Shaping an antibody Fv against SepF

The starting design is an antibody Fv whose VH and VL domains both rest against the cell division protein SepF. Every structure and binding outcome here comes from computation, and none from experiment. Residues are numbered sequentially along each chain, without an antibody numbering scheme.

Target: MAMKDIMGKFKSGDEYVEIDMEEEKGDKRLLVEVERLDNYADSDRLQRKVREGSILLVKIKELKAKDMEELKRAVEKLRKTCLAINGDIAGMGEDWLIMTPPSAKVHREEQSN

Starting design: VH: QVQLVQSGAEVKKPGASVKVSCKASGYDFTLNAYHWVRQAPGQGLEWIGKILPFNLEKHFNQKFEDRATLTVDRSTSTVYMELSSLRSEDTAVYYCAKGDFIGMDYWGQGTTVTVSS VL: DIQMTQSPSSLSASVGDRVTITCRTSGNVGNLLAWYQQKPGKAPKLLIYNVKYLMDAVPSRFSGSGSGTDYTLTISSLQPEDFATYYCQHRDSDSVTFGGGTKVEIK

VL lies along a target helix, with L32 against the target's K64 and A65, and Y49, N50 and Y53 around its M68. VH F101 reaches the same region. The target's loop residue E94 sits between the domains, forming salt bridges with VH K50 and VL R91 and a hydrogen bond with VH H35. Farther out, the first VH loop meets the target's R108 and E109. This design is the first running best.

1. True or false: compared with the running best, VH L52F + VL S93T changes predicted binding very little. True, and neither replacement is kept. In CDR-H2, L52 only grazes the target's G93, while the larger F52 covers both G93 and M92. In CDR-L3, T93 retains the hydroxyl of serine and its hydrogen bonds to the target's K61 and D95. VL D92 also gains a salt bridge with K61, so the contacts look richer than the outcome suggests.

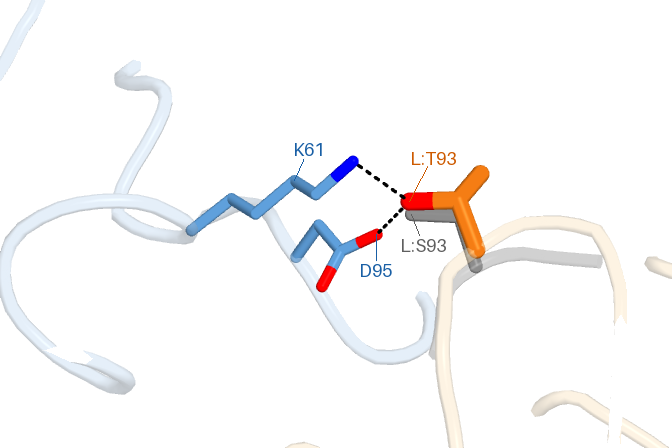
VL S93T beside the target's K61 and D95, with the old side chain gray, the new one orange and target residues blue. Each close-up shows one of several predicted models, with close polar atoms joined by dashes; the text follows the consensus of the predictions, so the two can differ.

2. I'm tempted to drop VH T30N + VH L31K + VL V51A from the panel. Would that mean missing a better binder? No, drop it; predicted binding declines sharply, and no reliable complex emerges. VH T30 hydrogen-bonds to the target's E109, while VH L31 touches its V106 and pairs backbone to backbone with its G93. VL V51 has no lasting contact. Lysine may be a poor fit for leucine's nonpolar setting, though any of the three could be responsible.

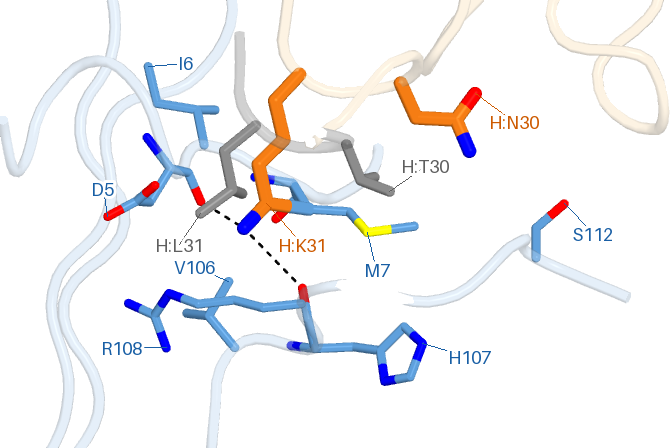
VH L31K and VH T30N, with target residues including M7, V106, H107 and R108.

3. If you tried VH N55Q + VL Y53N, what outcome for binding would you anticipate? The prediction is a steep decline, with no dependable placement on the target, so the mutant is set aside. VH N55 has no persistent contact to lose. VL Y53 lays its ring against the target's M68, and a small, polar asparagine would probably leave that methionine less well covered.

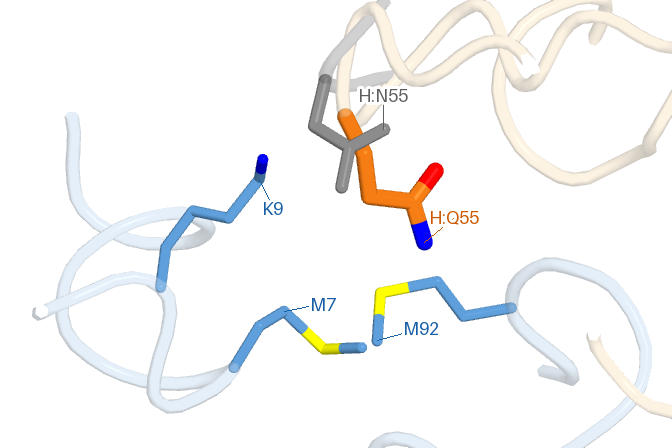
VH N55Q, laid onto the earlier design's pose, with the target's M7, K9 and M92.

4. Could you say whether, after VH Y27V + VL Y49K, the binder attaches better than before? No, it is predicted to attach far less well, and the running best stands. VH Y27 merely brushes the target's R108, E109 and Q111. VL Y49, a framework residue, leans on the target's M68 and K72 and hydrogen-bonds to the latter. The mutant's placement is uncertain, but lysine would remove the ring and set a positive charge beside K72, a plausible source of trouble.

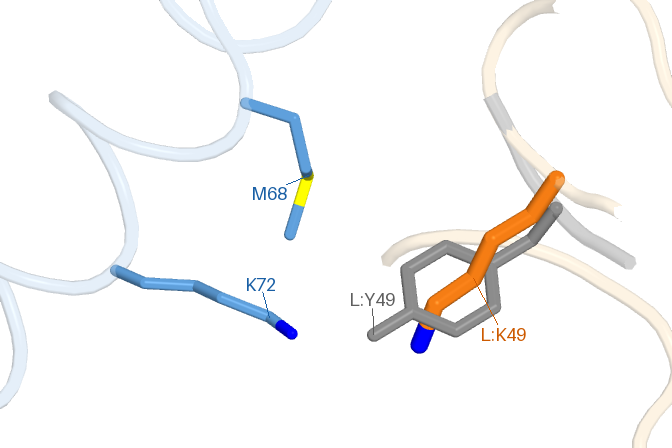
VL Y49K with the target's M68 and K72.

5. Does the VH F101N + VL G30M mutant show enhanced affinity over the running best? No, predicted affinity is greatly diminished, and the model cannot seat the Fv with confidence. F101, in CDR-H3, nestles among the target's I60, K64, M68 and L71, a largely hydrophobic patch that asparagine seems ill suited to fill. VL G30 only skims the target's A65, where methionine might add unwelcome bulk. Neither is kept.

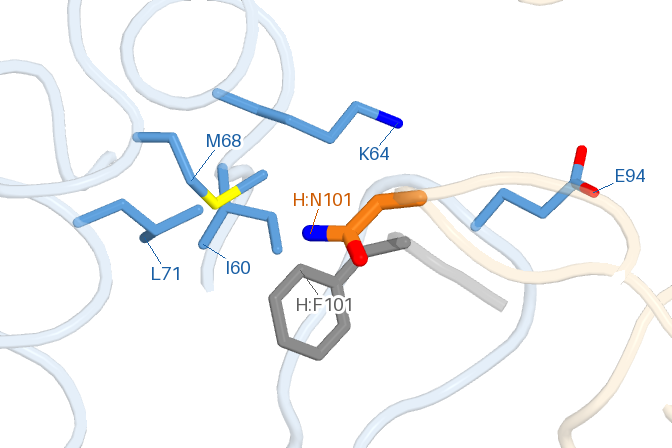
VH F101N, laid onto the earlier design's pose, with the target's I60, K64, M68, L71 and E94.

6. Could VH Y27T + VL S93H cost the binder some of its grip? No, the modelled grip stays about as before, and the running best is unchanged. VH T27 remains at the fringe, just reaching the target's Q111. VL H93 keeps the hydrogen bond to the target's D95 but gives up the one to K61, and VH T30 loses its bond to the target's E109. Those lost bonds appear dispensable. So does the ring at VH 27, which points suspicion in mutant 4 toward VL Y49K.

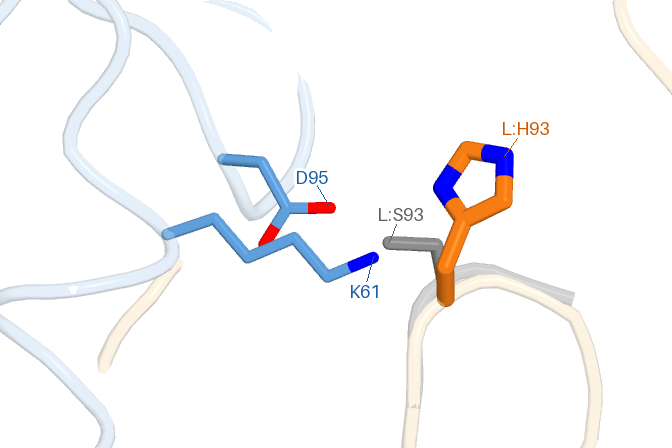
VL S93H with the target's K61 and D95.

7. True or false: VH A33Y + VH H35Y leaves predicted binding much as it is. False; it deteriorates badly, with no trustworthy complex, and the pair is discarded. Both original residues meet the target's E94, A33 by close contact and H35 by a hydrogen bond. Tyrosine can also donate a hydrogen bond, but two such large rings probably crowd the space the glutamate occupies.

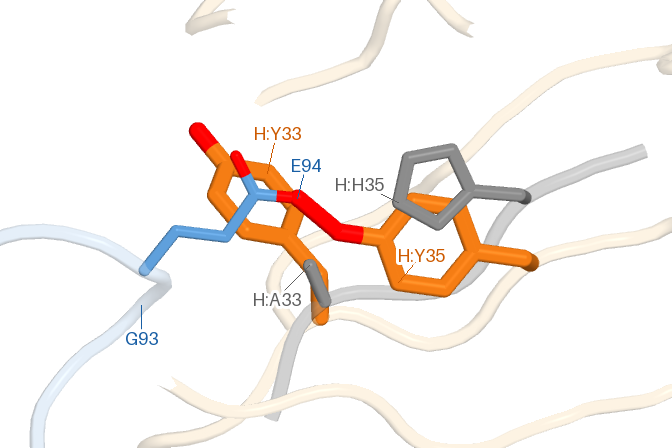
VH A33Y and VH H35Y with the target's G93 and E94.

8. Would leaving out VH F29L + VL Y49F + VL N50F mean missing a better binder? No, leave it out; computed binding falls a long way and the binding mode becomes uncertain. Phenylalanine at VL 49 lacks the hydroxyl for bonding to the target's K72, and at VL 50 it lacks the amide that bonds to the target's K64 backbone. Both original residues also touch M68, so this helix may want polar anchors alongside nonpolar cover. VH F29 hardly reaches the target's E109, but could matter for the shape of its own loop.

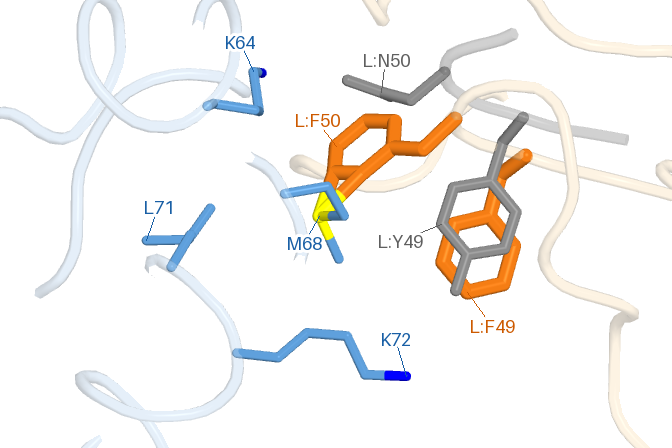
VL Y49F and VL N50F with the target's K64, M68, L71 and K72.

9. What would you anticipate from VH F54L + VH F101S? A large predicted decline, again without a credible placement, so neither replacement stays. F54, in CDR-H2, rests against the target's M3 and M92, and leucine offers them less surface. Serine at VH 101 would leave the patch around the target's I60 and L71 mostly unfilled. This echoes mutant 5, although both mutants carry a second change.

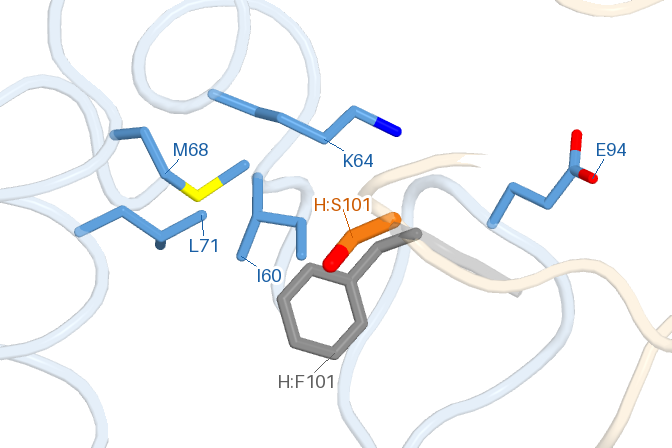
VH F101S with the target's I60, K64, M68, L71 and E94.

10. After VH L52F + VH F101I, does the binder attach better than before? Yes, it is predicted to attach better, and this becomes the running best. F52 again spreads over the target's M92 and G93. I101 keeps contact with the target's I60, trades M68 and L71 for E94, and hydrogen-bonds through its backbone to K64. VH T30 loses its bond to the target's E109. Position 101 seems to need nonpolar bulk without needing a ring. L52F brings no clear gain in mutant 1, which hints at a role for isoleucine, but neither replacement is tested alone.

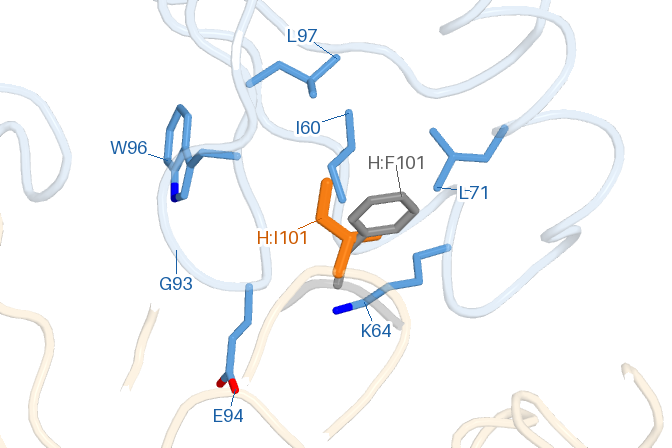
VH F101I with target residues including I60, K64, L71, E94 and L97.

11. Does VH L31M + VL N31D + VL S93T enhance affinity over the running best? Yes, predicted affinity is enhanced, and all three are carried forward. VH M31 keeps the backbone pairing with the target's G93 and adds contact with M92, which VH F54 now leaves. VL N31 bonds to the target's A65 backbone; D31 pairs with that backbone through its own and also bonds to the backbone of M68, despite the like charge of the target's D67 nearby. VL T93 preserves the bonds to the target's K61 and D95, and VL D92 gains a salt bridge with K61. The credit cannot be divided among the three.

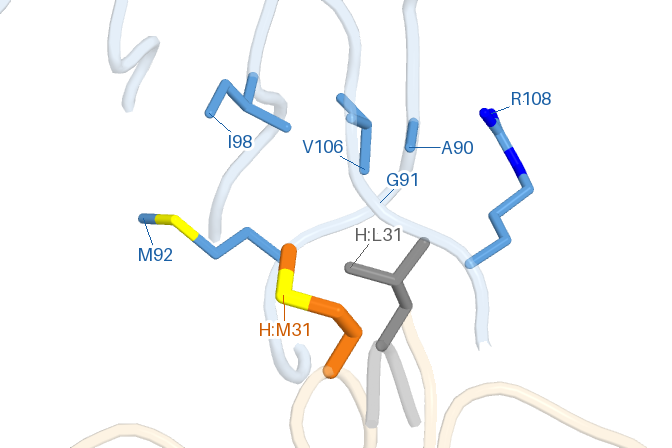
VH L31M with target residues including M92, I98, V106 and R108.

12. Could VH A33K + VL D92Y loosen the grip? Yes, the predicted grip loosens severely, no convincing complex forms, and the mutant is dropped. Lysine might seem a natural partner for the target's E94, but VH K50 and VL R91 already supply positive charge there, and the spot held by A33 may be too tight, as mutant 7 also suggests. Tyrosine at VL 92 meanwhile forfeits the salt bridge with the target's K61.

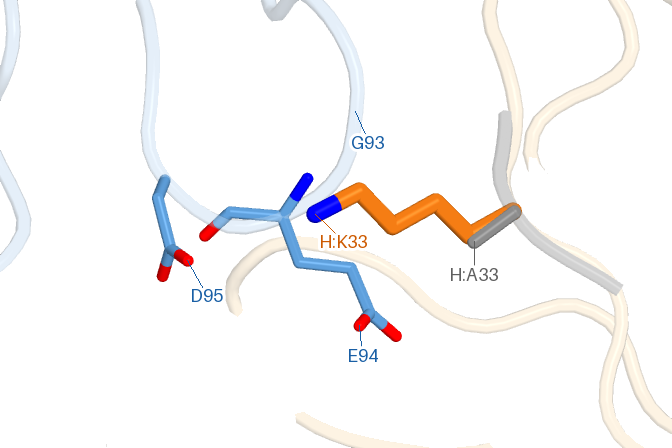
VH A33K, laid onto the earlier design's pose, with the target's G93, E94 and D95.

13. True or false: VH F29N + VL R91W makes little difference to predicted binding. False; it worsens greatly, the placement is unreliable, and the running best holds. VL R91 lies close to the target's positive K64 but forms a salt bridge with E94. Tryptophan would remove the repulsion and the bridge together, probably a poor trade. VH F29 has only glancing contact with the target's E109, so any harm from asparagine may arise within the loop.

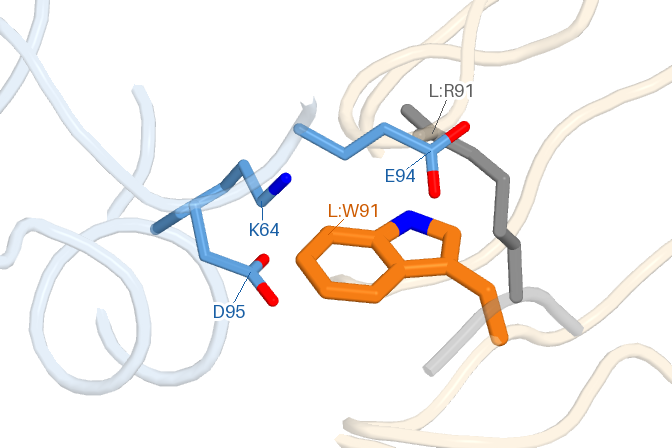
VL R91W, laid onto the earlier design's pose, with the target's K64, E94 and D95.

14. If I dropped VH F29R + VH F52H + VL T93R, would I miss a better binder? No; predicted binding is much weaker, with no settled position on the target, so it goes. Histidine offers the target's M92 and G93 a more polar face than VH F52 does. Arginine at VL 93 could reach the target's D95, but would bring positive charge toward K61, to which threonine hydrogen-bonds. VH F29 is replaced here too, and its faint target contact explains little.

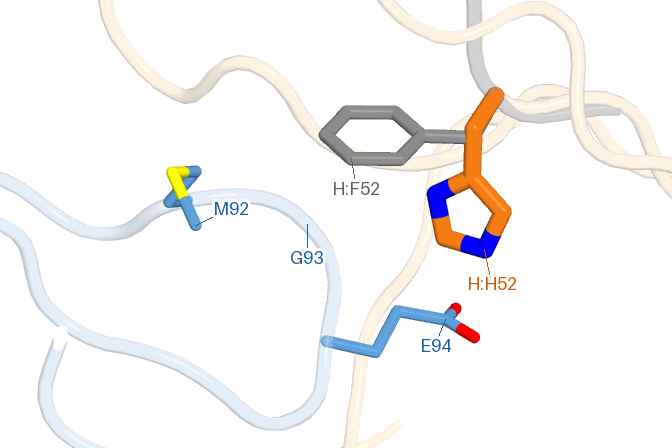
VH F52H, laid onto the earlier design's pose, with the target's M92, G93 and E94.

15. What outcome would you anticipate for VH D28F + VL D31E? A predicted improvement, making this the running best. VH D28, salt-bridged to the target's R108 at the start, now only lies against it, and phenylalanine keeps that contact with a broad ring that can suit arginine's flat end. VL E31 retains the bonds to the target's A65 and M68 backbones, and its longer side chain adds contact with K66 and D67, though the like charge of D67 remains close. Either replacement, or both, could account for the gain.

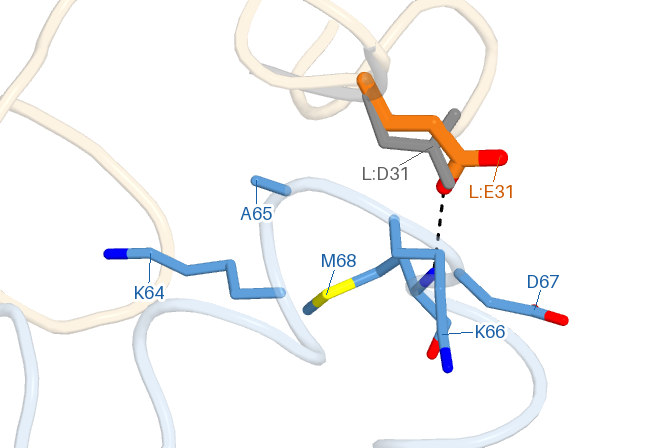
VL D31E with the target's K64, A65, K66, D67 and M68.

16. Does the binder attach better after VH D100N + VL E31F? No, it is predicted to attach far less well, and it shifts on the target, so neither is kept. VH 100 just grazes the target's G93 and E94 as either residue. VL F31 rests against the target's A65 and K66 but lacks the hydrogen bonds to the A65 and M68 backbones. Those bonds may matter more than relief from repulsion by D67, although an indirect effect of D100N remains possible.

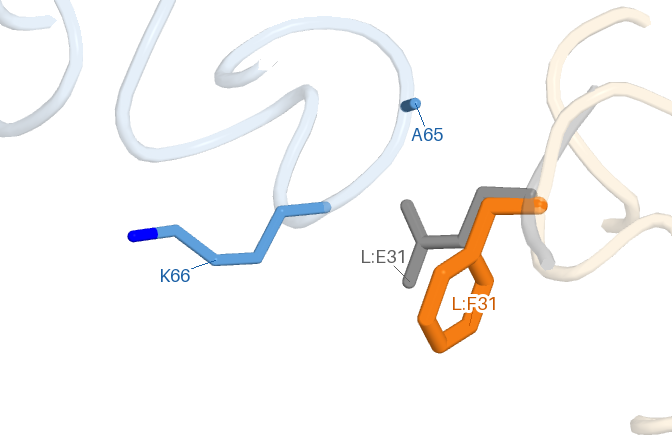
VL E31F with the target's A65 and K66, the old binder laid onto the new pose.

The best design overall is mutant 15, which differs from the start by VH D28F + L31M + L52F + F101I and VL N31E + S93T. It is predicted to bind far better than the start, with a confidently modelled interface.

Final design: VH: QVQLVQSGAEVKKPGASVKVSCKASGYFFTMNAYHWVRQAPGQGLEWIGKIFPFNLEKHFNQKFEDRATLTVDRSTSTVYMELSSLRSEDTAVYYCAKGDIIGMDYWGQGTTVTVSS VL: DIQMTQSPSSLSASVGDRVTITCRTSGNVGELLAWYQQKPGKAPKLLIYNVKYLMDAVPSRFSGSGSGTDYTLTISSLQPEDFATYYCQHRDTDSVTFGGGTKVEIK

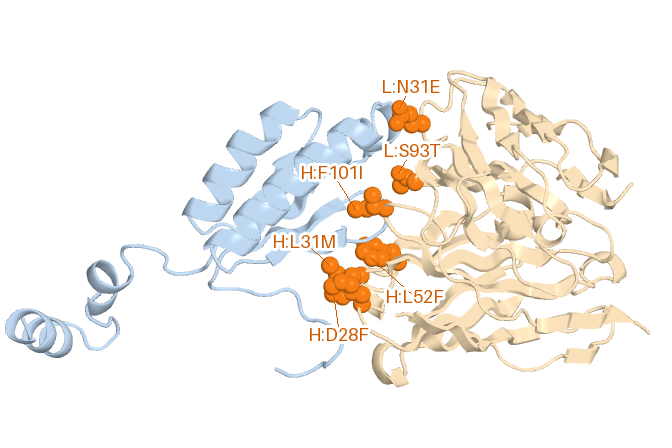
The whole final complex, with the target pale blue, the binder pale orange and the side chains that differ from the start as orange spheres.

What does this target want from a binder? Since replacements always come in groups, the preferences are inferred. The predictions favor a snug polar site for the target's E94, built from a small VH A33, the hydrogen bond of VH H35, and the positive charges of VH K50 and VL R91. They favor nonpolar side chains around it: VH I101 against the target's I60 and L97, and VH M31 and F52 over its M92, with VH F28 farther out against its R108.

Along the target's helix, they favor VL L32 against K64 and A65, tyrosines at VL 49 and 53 over M68, and polar residues at VL 31 and 50 that can bond to the backbone, with glutamate at 31 in the best design. The target's K61 and D95 are well served by an acidic VL D92 and a modest hydrogen-bonding residue such as VL T93.

The predictions argue against bulk at VH 33 and 35, small polar residues at VH 101, added positive charge near the target's K61 or K72, and trading polar anchors for aromatic rings. VH F29 is also best left alone, since every mutant that replaces it fares much worse.